# Side-chain replacements in a minibinder for a Flavobacteriaceae protease

The target is an ATP-dependent protease from Flavobacteriaceae.

Target sequence: MRTLPLFPLQVVVFPRERIRLHIFEERYKQLISDCESNGHSFGIPTVLEGKMSYGTEIRLLKIVKRYENGTSDILCEGGNIFKIEDFYNPMPDKLYSGGNVVFVDHINDSVDSLKDKVLKLIREFYELLDLSPPEIEYDQFTSFTLAHKLGFSLAQEYELLQLIYESERLNFIKDHLRTVIPIITEVNRTKKIIGLNGHFRRFDPMDFTDINNE

Starting minibinder: SDEEEELEEEAIRLALEAYDKGLETVRAIVTGDQAKAKEKYKEFKETLKKLRKAIKKVGNKEIARVINNAADILEGAIERIIKQLHGLPDN

The two are predicted to dock like this:
């Protein structure tokens, strides 16, 4: 169990994800200043429906820009996930929140056949939307790699973050895509129906030789 | 007639426009662009309203029925995708 400065947000940060944050509140200016000085990490617990329990440890990589009004843009990287055991708002002698947290290990039990199936579904999903699939090297791909780009709700991303095994996360993605792909296919079918029926007068065999063949 | 053909073409144009805006809403959700998703969803709903009015002006019953059924399927499918994705705040 560790005590960690906490920055609650209505987002899910996945392991190894890089994020940019704009820092403008005095409490979070202090949090970033402390992390810069001591080299320690902080946490972003996900706020969902006014509650928070799980979050992601965040490492401050650098301060990208400091503005004259005292605000800043920072670059951060997600690390391990945690569960909040005790929450303090604020921490003693600080403007920002903190908590006692327990870290939870993600387990990479990935099997190539499941990974291949998920990647195939992701490509199909993007093709149906007439989007270019993201360029991902096979060896670099995990369930977290495209988790923000699969149309998950905040609640679904939060659920994905809490799944311990890579196989569970890949199956979660697979089940999601198998649910939405048929619906997108149905949408695309309406375009075909509209186009065919909107043009049927032009393709009536009687019209090859003009209306006078009635 | 030329007038009837124009009314049919307008309904078809609006139906294809609704399809495009519905699909753009889904694309915006998938790519994480919440502002664009909200904008395109609003445009989708507005275009559907215009489409329903335009369909009422179509004299050819078969064309009107086909376009109206396609609009119903489109609206229902887009709403189901958005509900599944939970990507839009309520308006």
């Amino acid at each position: 169990m560790r005590t960690l400065p906490l920055f609650p947000l209505q987002v899910v940060v996945f392991p190894r994800e890089r994020i940019r944050l704009h820092i403008f509140e005095e409490r979070y200016k202090q949090l970033i200043s402390d992390c810069e000085s001591n080299g320690h990490s902080f946490g972003i617990p996900t706020v969902l429906e006014g509650k928070m329990s799980y979050g992601t440890e965040i490492r401050l990589l650098k301060i990208v820009k400091r503005y004259e009004n005292g605000t800043s843009d920072i670059l951060c990287e997600g690390g391990n996930i945690f569960k909040i055991e005790d929450f303090y708002n604020p921490m003693p002698d600080k403007l920002y929140s903190g908590g006692n947290v327990v870290f939870v290990d993600h387990i990479n039990d990935s099997v190539d056949s499941l990974k291949d199936k998920v990647l195939k579904l992701i490509r199909e999903f993007y093709e149906l939307l007439d989007l270019s699939p993201p360029e991902i090297e096979y060896d670099q791909f995990t369930s977290f790699t495209l988790a923000h780009k699969l149309g998950f709700s905040l609640a679904q991303e939060y659920e994905l973050l809490q799944l311990i095994y890579e196989s569970e996360r890949l199956n979660f993605i697979k089940d999601h895509l198998r649910t939405v792909i048929p619906i997108i296919t149905e949408v695309n079918r309406t375009k075909k129906i509209i186009g065919l029926n909107g043009h049927f007068r032009r393709f009536d065999p009687m019209d090859f030789t003009d209306i006078n063949n009635e | 007639s030329d007038e009837e053909e124009e009314l049919e073409e307008e309904a078809i144009r609006l139906a294809l426009e609704a399809y495009d805006k519905g699909l753009e809403t889904v694309r915006a959700i998938v790519t994480g662009d919440q502002a664009k998703a909200k904008e395109k969803y609003k445009e989708f709903k507005e275009t559907l309203k215009k489409l329903r009015k335009a369909i009422k002006k179509v004299g050819n019953k078969e064309i009107a029925r086909v376009i109206n059924n396609a609009a119903d399927i489109l609206e229902g499918a887009i709403e189901r995708i958005i509900k599944q994705l939970h990507g839009l705040p309520d308006n």

All structures and effects described here come from a prediction model, not from measurement, and real binding may differ.

## Y to Q at position 19, L to F at position 23

In the binder's first helix, Y19 rests against target V187, N188 and K191 and hydrogen-bonds to N188, while L23 grazes L129, V187 and N188. Under these replacements, predicted affinity moves downward, so the starting sequence remains the working design.

Q19 hydrogen-bonds to the target's V187 backbone and touches K191; F23 meets I184, V187 and N188. Losing the tyrosine ring may be costly, but the two effects cannot be separated.

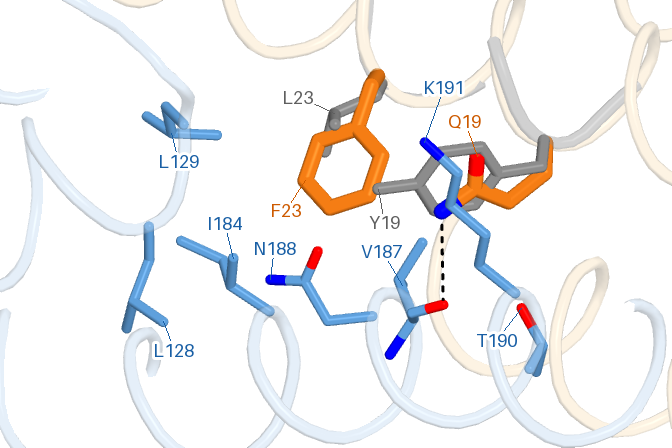
Positions 19 (Y to Q) and 23 (L to F), old side chains gray and new orange, with target V187, N188 and K191 in blue. Here and below, any dashes link polar atoms that lie close in one sampled model; the text goes by what most predictions agree on, which may be fewer bonds.

## I to V at position 12

Binder I12, in the first helix, brushes target I194 and G198. The mutant is probably indistinguishable from the working design and is not kept. V12 contacts G198, and this marginal site seems to tolerate a smaller hydrophobe.

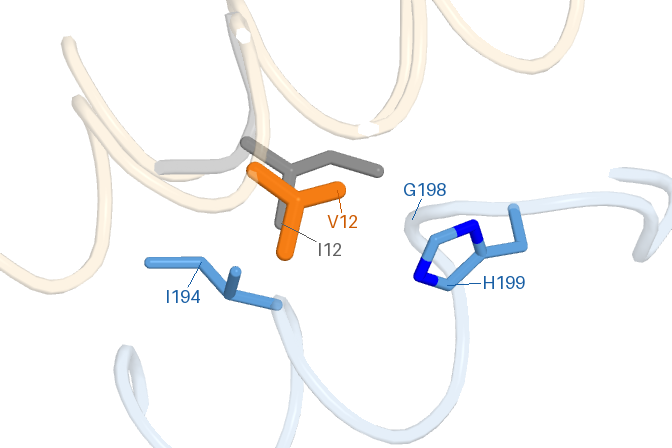
I to V at position 12, near target I194 and G198.

## Y to M at position 19

Binder Y19 supplies both a ring and a hydrogen bond to target N188. This mutant shows reduced predicted binding and is dropped.

M19 lies against target T190, K191 and I194 instead. With glutamine also unfavorable in its paired mutant, the site plausibly prefers tyrosine's broad, rigid surface to a flexible chain.

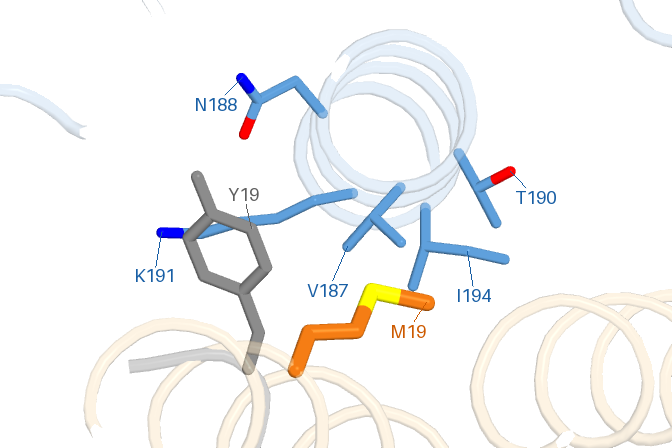
Y to M at position 19, with target V187, N188, K191 and I194.

## E to D at position 8

Binder E8, early in the first helix, only just reaches target R201. Given aspartate, computed binding drops, and E8 stays.

D8 has no lasting target contact, and binder Y19 loses its hydrogen bond to N188. Aspartate's shorter reach or poorer helix propensity could be responsible.

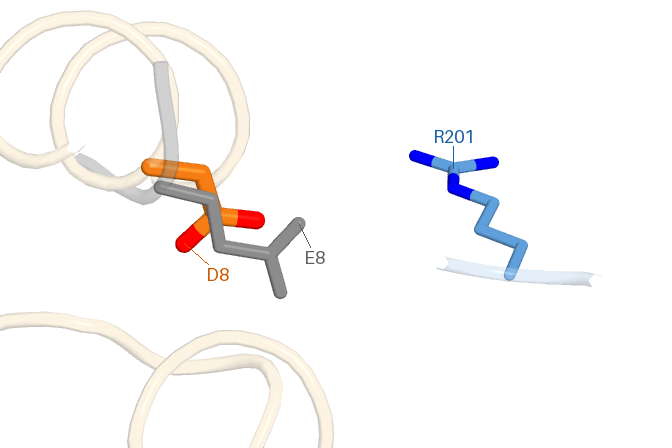
E to D at position 8, with target R201.

## I to V at position 63, V to H at position 66

In the binder's third helix, I63 makes no consistent target contact and V66 leans on target N197. Under this pair, modelled affinity does not move, and neither is kept.

H66 hydrogen-bonds to target N197 and the I193 backbone, while V63 stays clear. The new bonds may merely replace bonds to water.

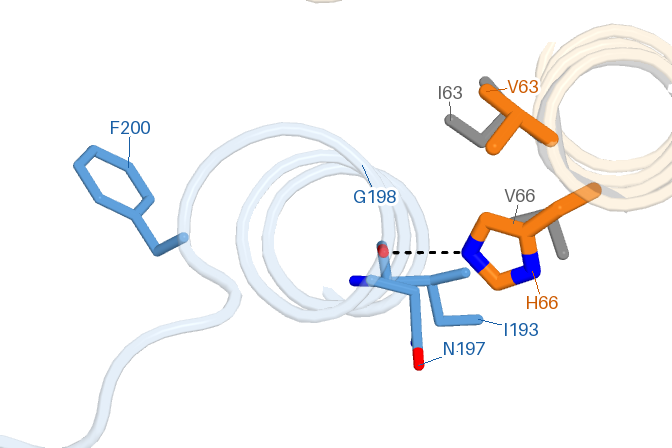
Positions 63 (I to V) and 66 (V to H), with target I193 and N197.

## L to V at position 74

Binder L74, in the third helix, sits against target T190. The mutant is probably far looser than the working design and is rejected.

V74 still touches T190, and binder I73 loses target E186, which hardly explains so large an effect. Shorter, β-branched valine may disturb the binder's own helix or core.

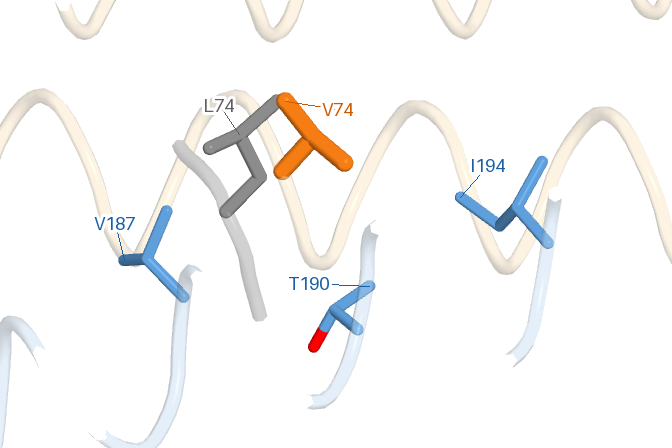
L to V at position 74, with target V187, T190 and I194.

## I to S at position 73

Binder I73 covers target E186 and T190. The serine mutant shows reduced predicted binding and is discarded. S73 scarcely reaches either residue, so the likely cost is lost nonpolar contact.

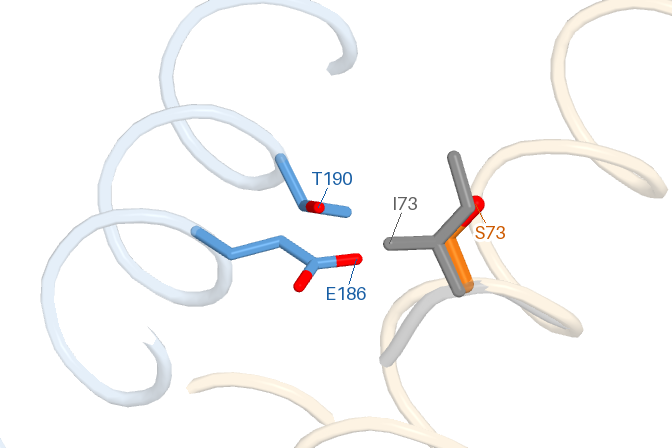
I to S at position 73, with target E186 and T190.

## L to F at position 23, L to K at position 85

Binder L23 makes only glancing contacts, whereas loop residue L85 touches target G151 and shares a backbone hydrogen bond with S153. Given both replacements, computed binding drops steeply, and neither is kept.

F23 meets target L129, I184, V187 and N188, but K85 only skims F152 and S153, and binder R80 loses its salt bridge to E186. The loop may have lost an anchor, though F23, present in both unfavorable pairs, could share the blame.

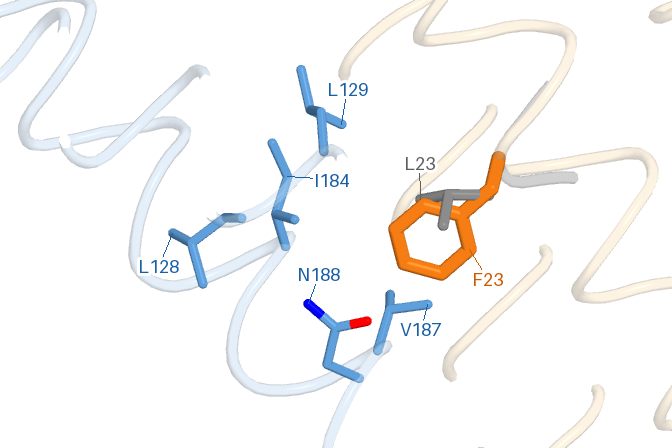
L to F at position 23, with target L129, I184, V187 and N188.

## I to V at position 73

Binder I73 again starts against target E186 and T190. Under valine, predicted affinity does not move, and isoleucine stays. V73 preserves both contacts, unlike serine, suggesting that a modest branched hydrophobe suffices.

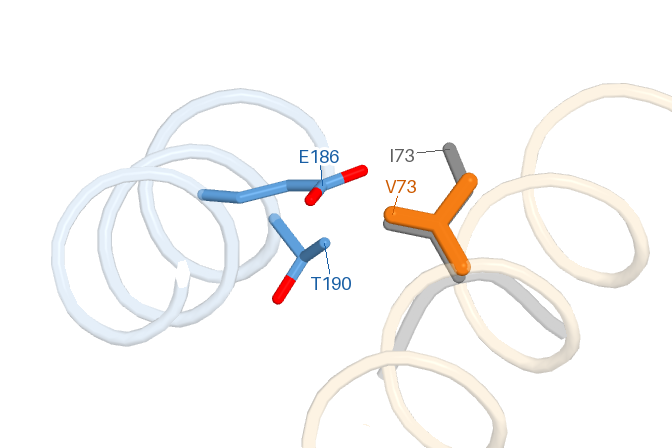
I to V at position 73, with target E186 and T190.

## E to Q at position 8

Binder E8 lies at the limit of contact with target R201. The mutant is probably indistinguishable from the working design and is set aside.

Q8 grazes R201 in the same way. Since aspartate keeps the charge yet fares worse, length or helix preference seems to matter more than charge.

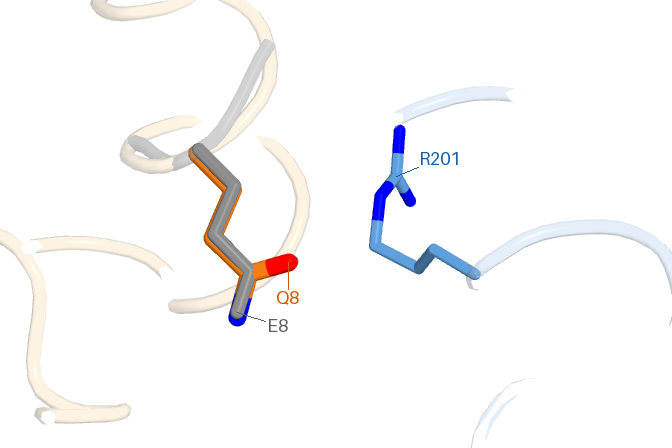
E to Q at position 8, with target R201.

## A to L at position 77, I to L at position 81

In the binder's third helix, A77 brushes target I183, E186 and V187, while I81 rests on I183 and I184. The mutant shows improved predicted binding and becomes the working design.

The binder settles differently: L77 contacts target V180 and I183, and L81 withdraws to graze G151. Binder I12 gains I194 and L16 gains K191, while Y19 gives up its N188 hydrogen bond. Leucine at 77 may fill hydrophobic space that alanine left open, but neither replacement is tested alone.

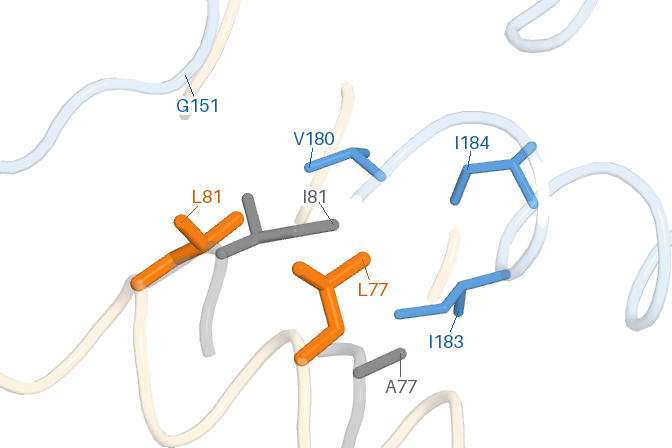
Positions 77 (A to L) and 81 (I to L), old binder overlaid on the new pose, with target G151, V180 and I183.

## A to E at position 70

Binder A70, in the third helix, now touches target T190. Given glutamate, computed binding stays level, and alanine is retained.

E70 lies against target I193 and I194 as the binder repositions. Y19 regains its hydrogen bond to N188, but I12 and L16 lose their recent gains, so the changes may cancel.

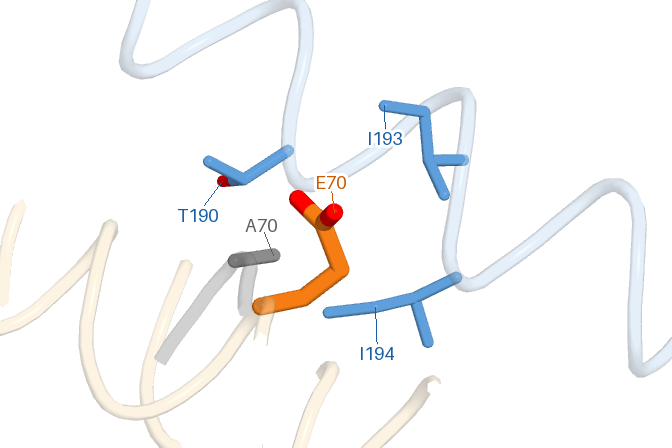
A to E at position 70, old binder overlaid on the new pose, with target T190, I193 and I194.

## L to I at position 16, R to E at position 80

Binder L16 contacts target K191 and I194, while R80 now only skims T179. Under these replacements, modelled affinity does not move, and neither is adopted.

I16 keeps the same partners and E80 hydrogen-bonds to target S153. The charge reversal is perhaps tolerated because R80 contributes little in this arrangement.

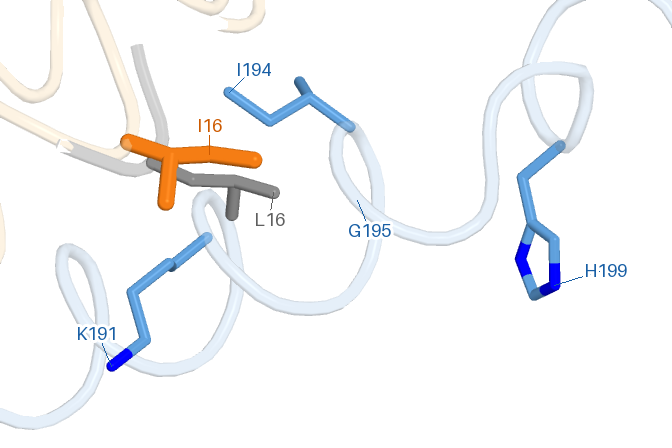
L to I at position 16, with target K191 and I194.

## I to L at position 67, H to F at position 86

Binder I67, in the third helix, touches target I194, and loop residue H86 touches L154. The mutant is probably far looser than the working design and is rejected.

The binder moves, leaving neither new side chain in stable contact, and I12, L16 and L23 lose target I194, K191 and I184 respectively. Either replacement could have upset the fit.

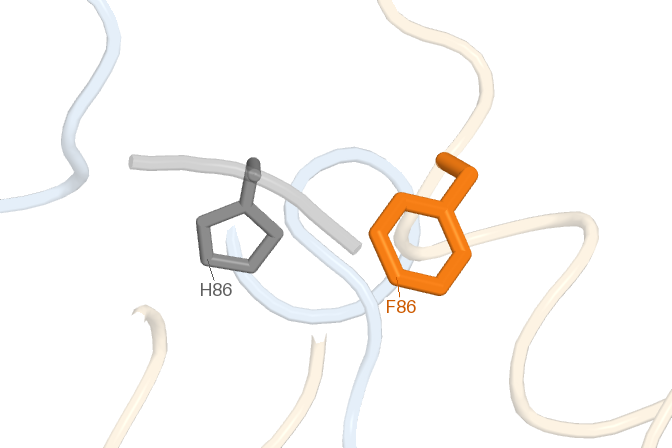
H to F at position 86, old binder overlaid on the new pose, with no target residue near enough to draw.

## V to S at position 66, H to F at position 86

Binder V66 now grazes target T190 and I194, and H86 lies against L154. This mutant shows reduced predicted binding and is dropped.

S66 hydrogen-bonds to target N197, and F86 reaches F125, G151, H176 and V180. However, the binder shifts and its I12 and I67 leave I194. Both F86 mutants reposition the binder, which casts suspicion on phenylalanine without isolating it.

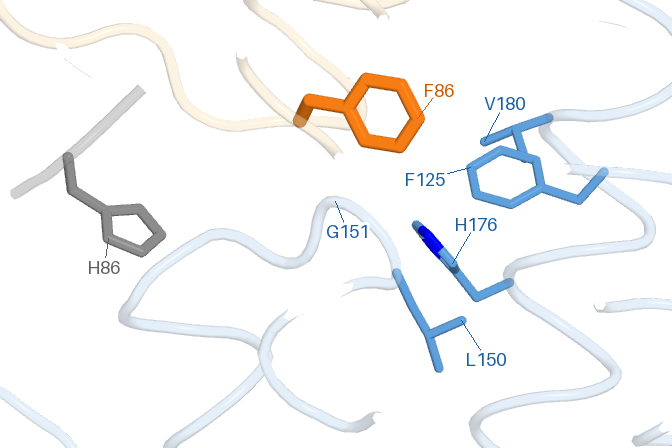
H to F at position 86, old binder overlaid on the new pose, with target F125, G151, H176 and V180.

## L to Q at position 81

Binder L81 makes only faint contact with target G151. Given glutamine, computed binding rises, and the mutant becomes the working design.

Q81 rests against G151 and hydrogen-bonds to its backbone. Glycine leaves the main chain accessible, so an amide probably suits this spot better than a poorly engaged leucine.

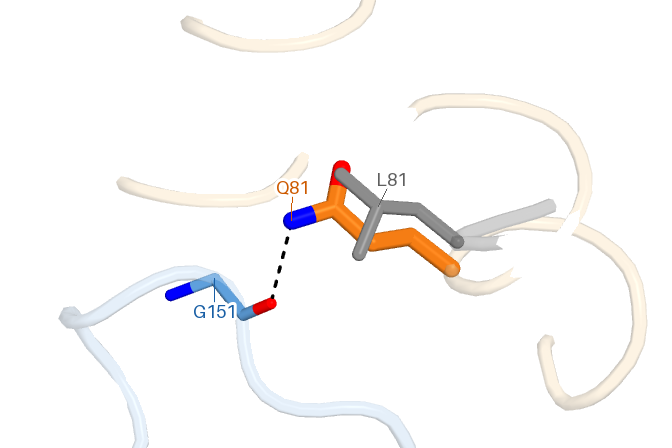
L to Q at position 81, with target G151.

## The resulting design

The best design carries A to L at position 77 and I to Q at position 81. It is predicted, with a confidently modelled interface, to bind more tightly than the start.

Final sequence: SDEEEELEEEAIRLALEAYDKGLETVRAIVTGDQAKAKEKYKEFKETLKKLRKAIKKVGNKEIARVINNAADILEGLIERQIKQLHGLPDN

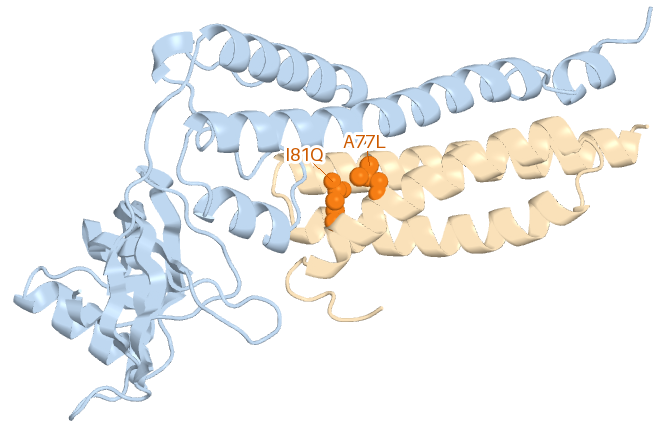
The final complex, target pale blue and binder pale orange, with side chains that differ from the start as orange spheres.

## What this target wants

The predictions favor a largely hydrophobic face along the target helix running from V180 to I194. The binder's first helix contributes I12, L16, Y19 and L23, with a salt bridge from D20 to target K191, while V26, R27, V30 and T31 cover the target patch of F125, Y126, L129 and L131. The third helix adds I63, I67, A70, I73, L74 and L77.

The clearest modelled preferences in the binder are tyrosine at 19, isoleucine or valine at 73, leucine at 74 and, alongside L77, glutamine at 81 to bond with the target's G151 backbone. The predictions argue against aspartate at 8, methionine at 19, serine at 73 and valine at 74. Q19, F23, S66, L67, K85 and F86 also warrant caution, though each appears only in paired replacements. Added contacts alone do not ensure tighter predicted binding, especially when others are lost in exchange.